A binder for this site on the NinX family phage protein from Comamonadaceae faced a mixed chemical problem. Hydrophobic side chains lay beside an exposed loop backbone and charged residues, so covering the greasy surface risked stripping water from polar groups.

Target sequence: MSNKLIALHGAALDKACAFALGWKLHETANPKDAFYLTEGKPVLVDFWKPTQSARQCMRLMLDHSIGTRPIGKTGIWQATIETDTQTFEAKAKRLHEAVCRCFLMHQVAQGKISEDDVLHLN

Starting minibinder, 70 residues: MTIEEQIEELIARGERALAAFKELLRRNPFPELRAKPLAILREFNEVQDEKAALYEELIAAGRFPPDYDR

Nothing was assayed; all structures and effects on binding were model predictions. Each trial edited the parent, meaning the best binder so far.

## Trial 1: Position 44

Changing phenylalanine 44 to tyrosine left predicted binding about the same, and the parent stayed. Both rings, on the binder's second helix, rested against target Lys41 and Pro42, suggesting that the hydroxyl added little. Binder Asp69 also came near the like charge of target Asp63.

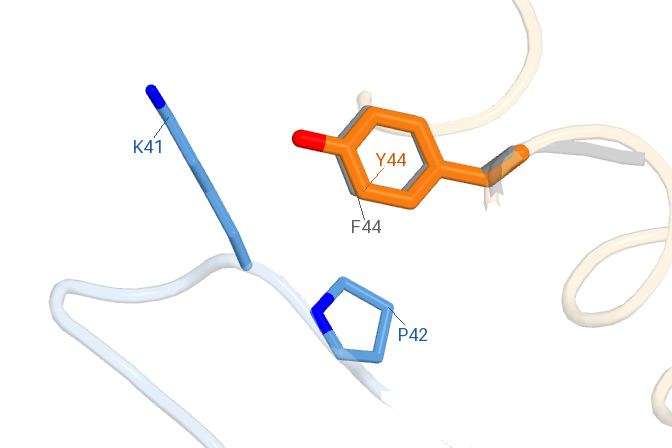
Phenylalanine 44 (gray, old) to tyrosine (orange, new), with target Lys41 and Pro42 (blue). The close-ups each come from a single predicted structure, whose polar contacts are dashed; the text goes by what most predictions agree on, which may be fewer bonds.

## Trial 2: Position 30

Phenylalanine 30 to proline gave a better predicted binder and was kept. The loop phenylalanine had grazed target His26, whereas proline made no lasting contact. Binder Leu33 left target Asp33 and Phe35, and binder Asp69 gained a backbone hydrogen bond to target Lys41. Proline restricts the backbone and may have steadied the loop.

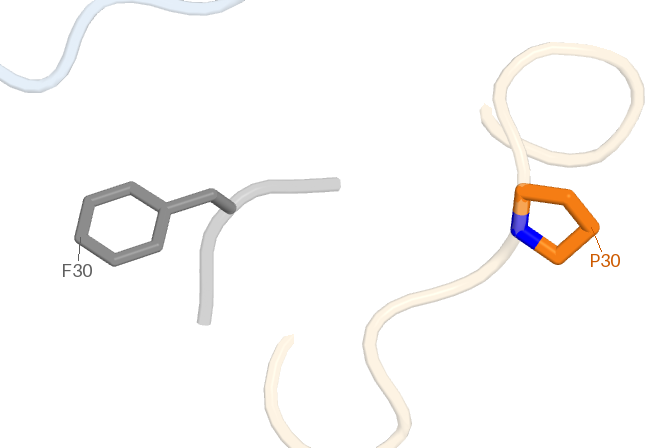
Phenylalanine 30 to proline, with the old binder overlaid on the new pose.

## Trial 3: Positions 44 and 49

Phenylalanine 44 to aspartate with aspartate 49 to glutamate was strongly disfavored by the calculation and dropped. The variant could not be placed reliably. In the parent, Phe44 covered target Lys41 and Pro42, while Asp49 touched target Phe47 and paired with target Arg55. Losing the ring or lengthening the acid could have been responsible.

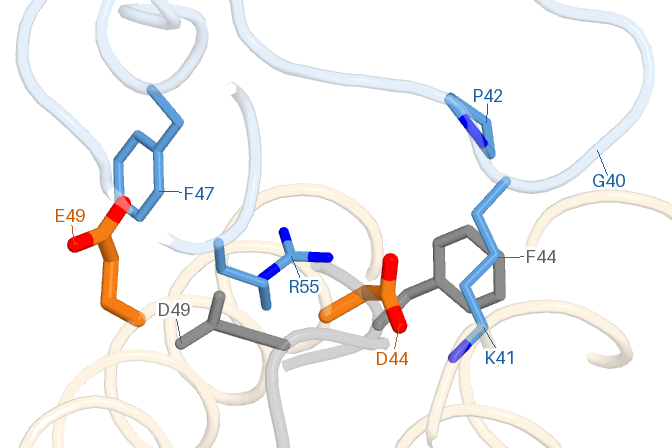
Phenylalanine 44 to aspartate and aspartate 49 to glutamate, with target Lys41, Pro42, Phe47 and Arg55.

## Trial 4: Position 56

Glutamate 56 to aspartate was about equal by the score and was not adopted. The shorter acid gave up a salt bridge to target Arg55, and binder Tyr68 lost contact with target Arg59. That bridge seemed dispensable, perhaps because binder Asp49 also served the same arginine.

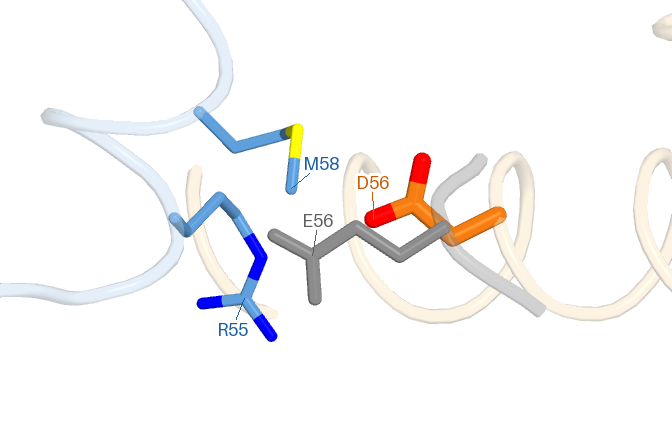
Glutamate 56 to aspartate, with target Arg55 and Met58.

## Trial 5: Positions 42 and 56

With arginine 42 to tyrosine and glutamate 56 to aspartate, the design was predicted to bind worse, so the parent remained. Binder Arg42 had leaned on target Leu44; the variant's placement was uncertain. Since the aspartate edit alone had been neutral, suspicion fell on the rigid, uncharged tyrosine.

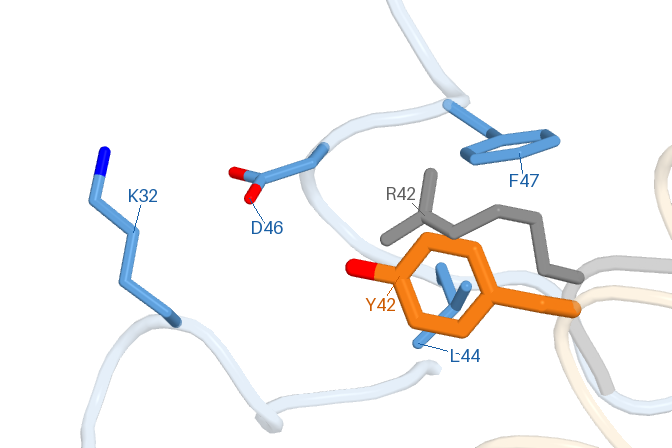
Arginine 42 to tyrosine, with target Lys32, Leu44, Asp46 and Phe47.

## Trial 6: Positions 45 and 49

Asparagine 45 to glycine with aspartate 49 to glutamate made binding far less likely, by the model, and was rejected. No dependable complex emerged. Binder Asn45 had hydrogen-bonded to the backbone of target Pro42 and Leu44. Glycine lacks that amide and tends to weaken helices, though glutamate might also have disturbed the bridge to target Arg55.

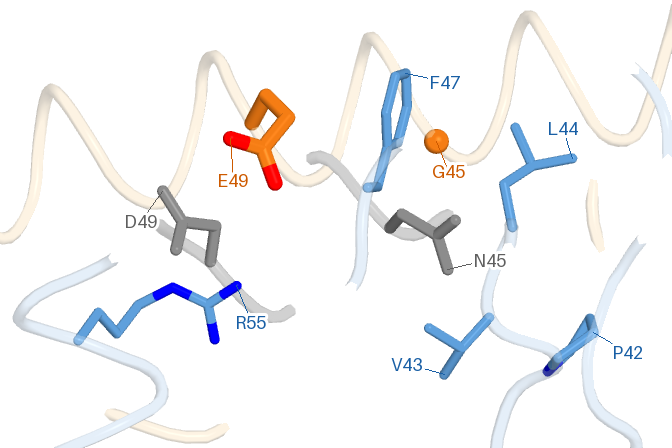
Asparagine 45 to glycine and aspartate 49 to glutamate, with target Pro42, Leu44, Phe47 and Arg55.

## Trial 7: Positions 21 and 41

Phenylalanine 21 to tryptophan with leucine 41 to phenylalanine produced a much poorer predicted binder, which was discarded. From the first and second helices, the original residues had converged on target Phe35 and Pro42. Enlarging both may have overcrowded this patch, but there was no trustworthy structure to check.

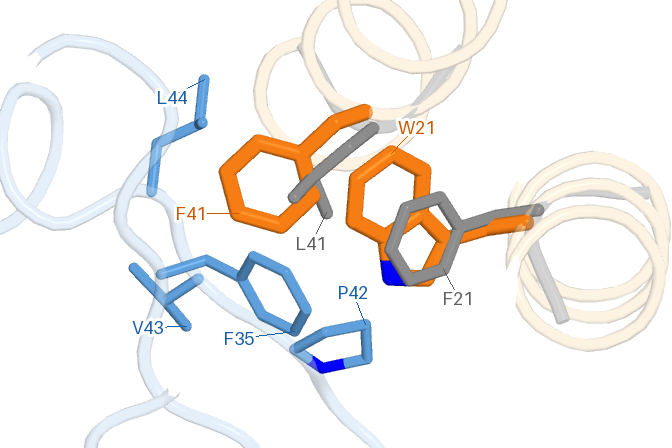
Phenylalanine 21 to tryptophan and leucine 41 to phenylalanine, overlaid on the parent's pose, with target Phe35, Pro42 and Leu44.

## Trial 8: Position 41

Leucine 41 to arginine was far inferior by the score and was not kept. Leucine had nestled among target Phe35, Pro42 and Leu44, and the variant found no convincing fit. Burying a charge among these nonpolar groups probably cost too much.

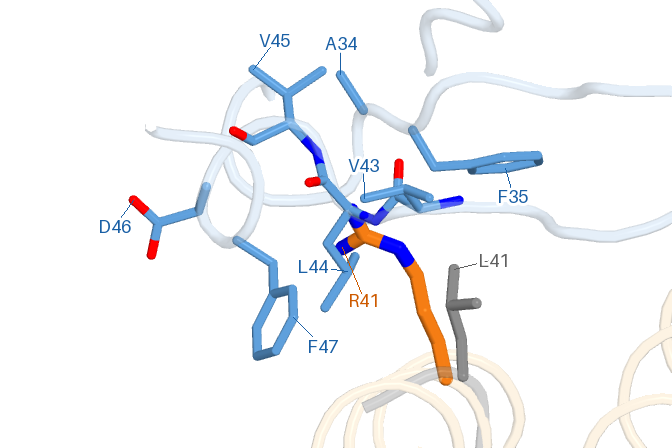
Leucine 41 to arginine, overlaid on the parent's pose, with target Phe35, Val43 and Leu44.

## Trial 9: Positions 44 and 45

The pairing of phenylalanine 44 to leucine and asparagine 45 to glutamine was heavily disfavored by the calculation and set aside. Its binding geometry was unresolved. Leucine removed the flat face against target Lys41 and Pro42, while glutamine may have overshot the target's loop backbone. Their effects could not be separated.

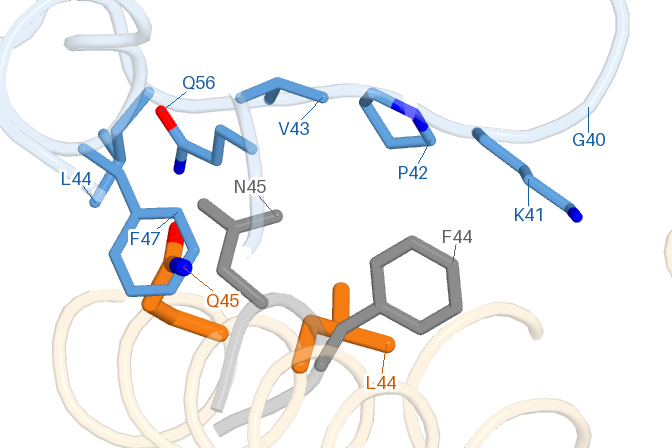
Phenylalanine 44 to leucine and asparagine 45 to glutamine, overlaid on the parent's pose, with target Lys41, Pro42 and Leu44.

## Trial 10: Position 44

After phenylalanine 44 to glutamine, the design was predicted to bind far worse, and the parent stood. No reliable arrangement replaced the ring's contacts with target Lys41 and Pro42. Given that tyrosine had been tolerated, the proline ring and lysine's carbon chain apparently preferred an aromatic partner.

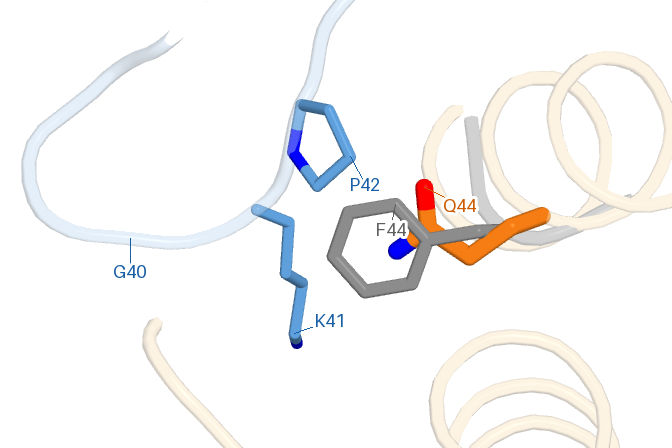
Phenylalanine 44 to glutamine, with target Gly40, Lys41 and Pro42.

## Trial 11: Position 34

Arginine 34 to methionine was far superior by the score and was carried forward. Early in the second helix, arginine had brushed target Thr28; methionine lightly touched both it and target Phe35. Binder Pro31 and Leu38 gained packing against target Ala29 and Phe35, respectively. Removing a charge beside the hydrophobic patch may have let these neighbors settle.

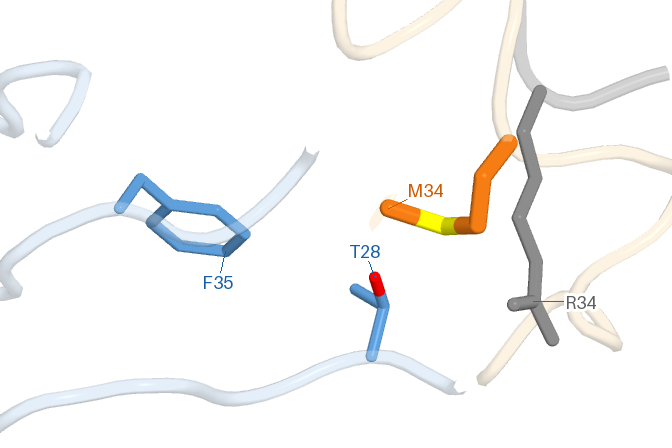
Arginine 34 to methionine, with target Thr28 and Phe35.

## Trial 12: Position 45

Asparagine 45 to histidine left the design much less likely to bind, by the model, and was rejected. The variant had no well-defined placement. Histidine can form hydrogen bonds, but its ring probably could not reproduce the small amide's fit to the backbone of target Pro42 and Leu44.

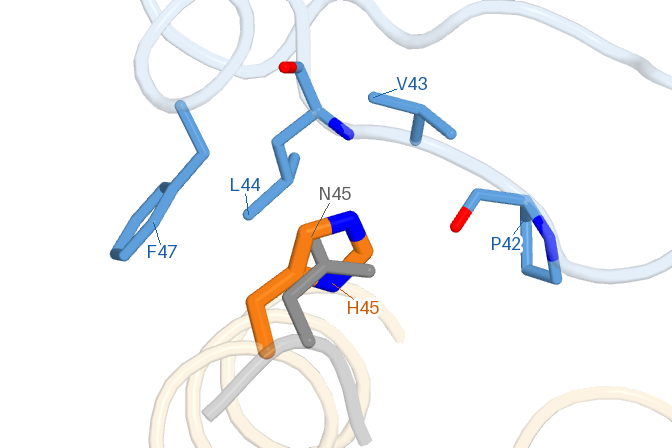
Asparagine 45 to histidine, with target Pro42, Val43, Leu44 and Phe47.

## Trial 13: Position 42

Arginine 42 to threonine yielded a far poorer predicted binder and was dropped. Arginine had lain against target Leu44, which threonine scarcely reached. Lost length, lost charge and threonine's weak preference for helices were all plausible causes.

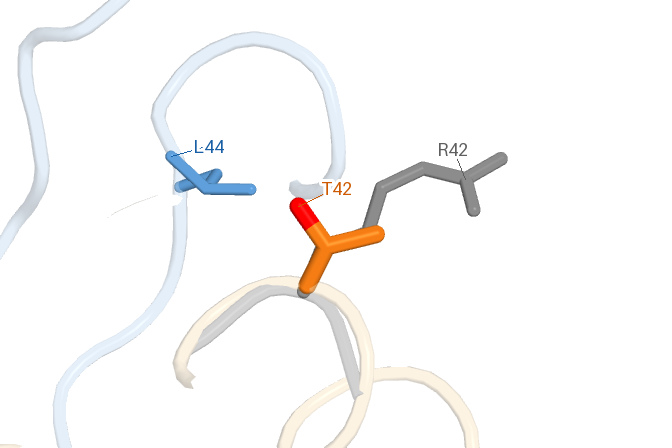
Arginine 42 to threonine, with target Leu44.

## Trial 14: Positions 48 and 53

Glutamine 48 to glutamate with alanine 53 to aspartate was favored by the calculation, giving a new parent. Glancing contacts became salt bridges, from binder Glu48 to target Lys41 and from binder Asp53 to target Arg55. Binder Arg42 and Glu46 also settled against target Phe47. Charge pairing likely helped, although neither edit was tested alone.

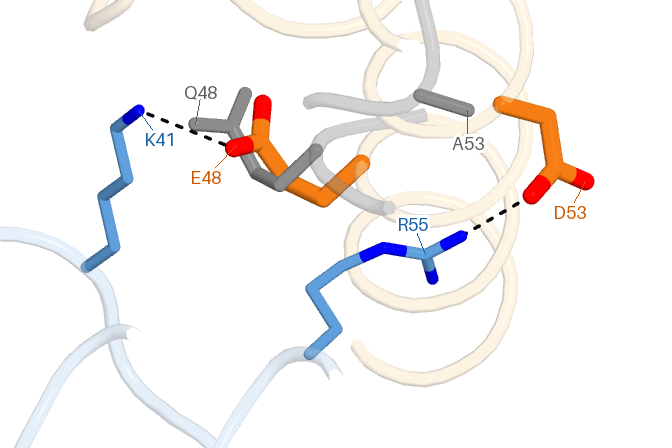
Glutamine 48 to glutamate and alanine 53 to aspartate, with target Lys41 and Arg55.

## Trial 15: Position 42

Arginine 42 to leucine made predicted binding much worse and was discarded. Leucine preserved contact with target Leu44 and Phe47, though binder Leu38 slipped off target Thr28. These contacts hardly explained so large a drop. Tyrosine, threonine and leucine all lacked positive charge, suggesting that it mattered here.

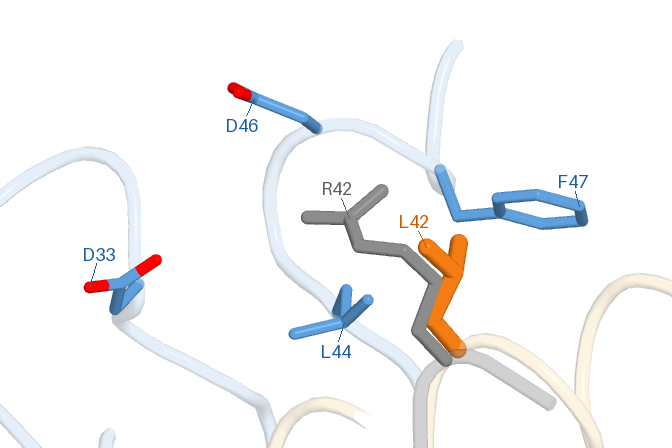
Arginine 42 to leucine, with target Asp33, Leu44, Asp46 and Phe47.

## Trial 16: Positions 3 and 59

Isoleucine 3 to threonine with isoleucine 59 to arginine was inferior by the score, so the parent was retained. Neither helical position steadily touched the target before or after. Binder Leu38 and Glu48 lost packing against the target while binder Asp49 and Glu56 gained some, hinting at an indirect shift of the helices.

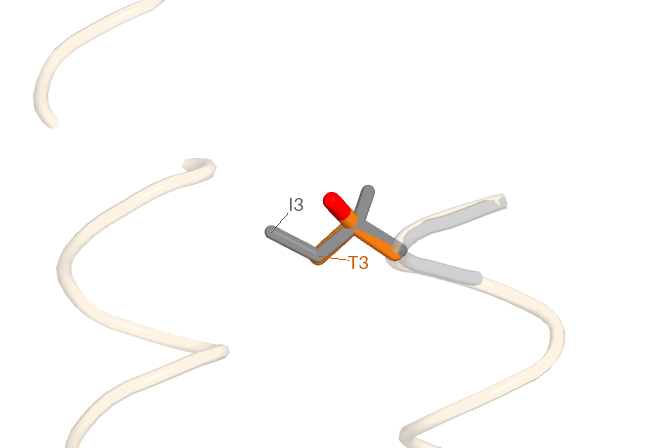
Isoleucine 3 to threonine, with the old binder overlaid on the new pose.

## Trial 17: Positions 38 and 40

Leucine 38 to isoleucine with isoleucine 40 to alanine gave a better predicted binder, and both were kept. Binder Ile38 held leucine's contacts with target Thr28, Asp33 and Phe35 and added target Leu44; position 40 stayed off the interface. Binder Phe21 and Leu25 reached target Leu37, although binder Asp69 lost a bridge to target Arg59. Either edit might have improved the hydrophobic fit.

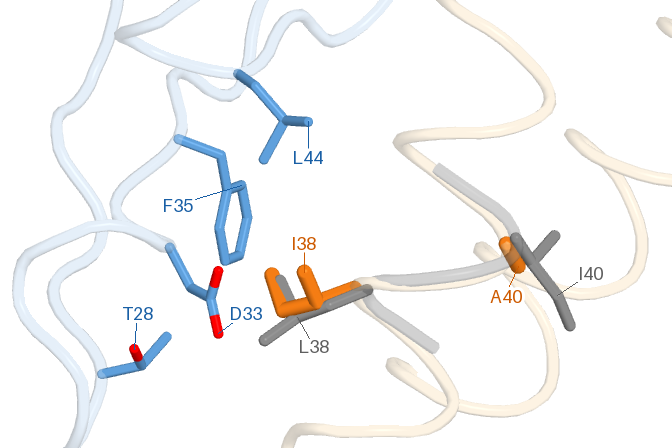
Leucine 38 to isoleucine and isoleucine 40 to alanine, with target Thr28, Asp33, Phe35 and Leu44.

## What the predictions favored

That last variant was the best overall, predicted to bind far better than the start. Its new residues were Pro30, Met34, Ile38, Ala40, Glu48 and Asp53.

Final sequence: MTIEEQIEELIARGERALAAFKELLRRNPPPELMAKPIAALREFNEVEDEKADLYEELIAAGRFPPDYDR

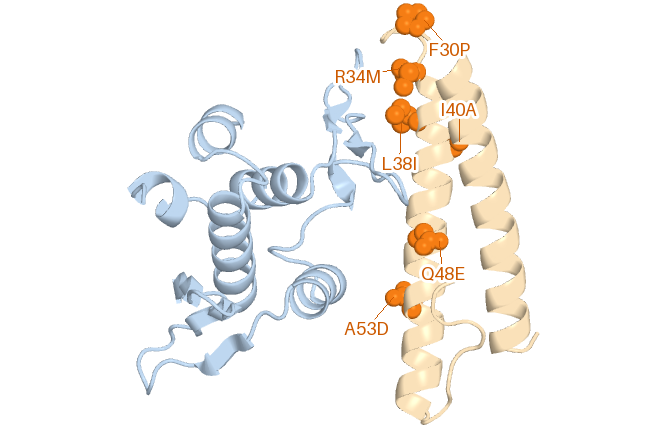
The final complex, with the target pale blue, the binder pale orange and the changed side chains as orange spheres.

The predictions favored a hydrophobic center, with binder Phe21, Leu25, Met34, Ile38 and Leu41 covering target Phe35, Leu37, Pro42 and Leu44, and proline at binder position 30 in the nearby loop. The binder also did best with an aromatic ring at 44, asparagine at 45 for the target's loop backbone, and arginine at 42, which bridged to target Asp33 in the final complex. Acids at binder positions 48, 49 and 53 complemented target Lys41 and Arg55.

The changes to avoid, by the model, were a positive charge at binder position 41, joint enlargement of 21 and 41, a polar, nonaromatic side chain at 44, and replacement of Asn45 or Arg42.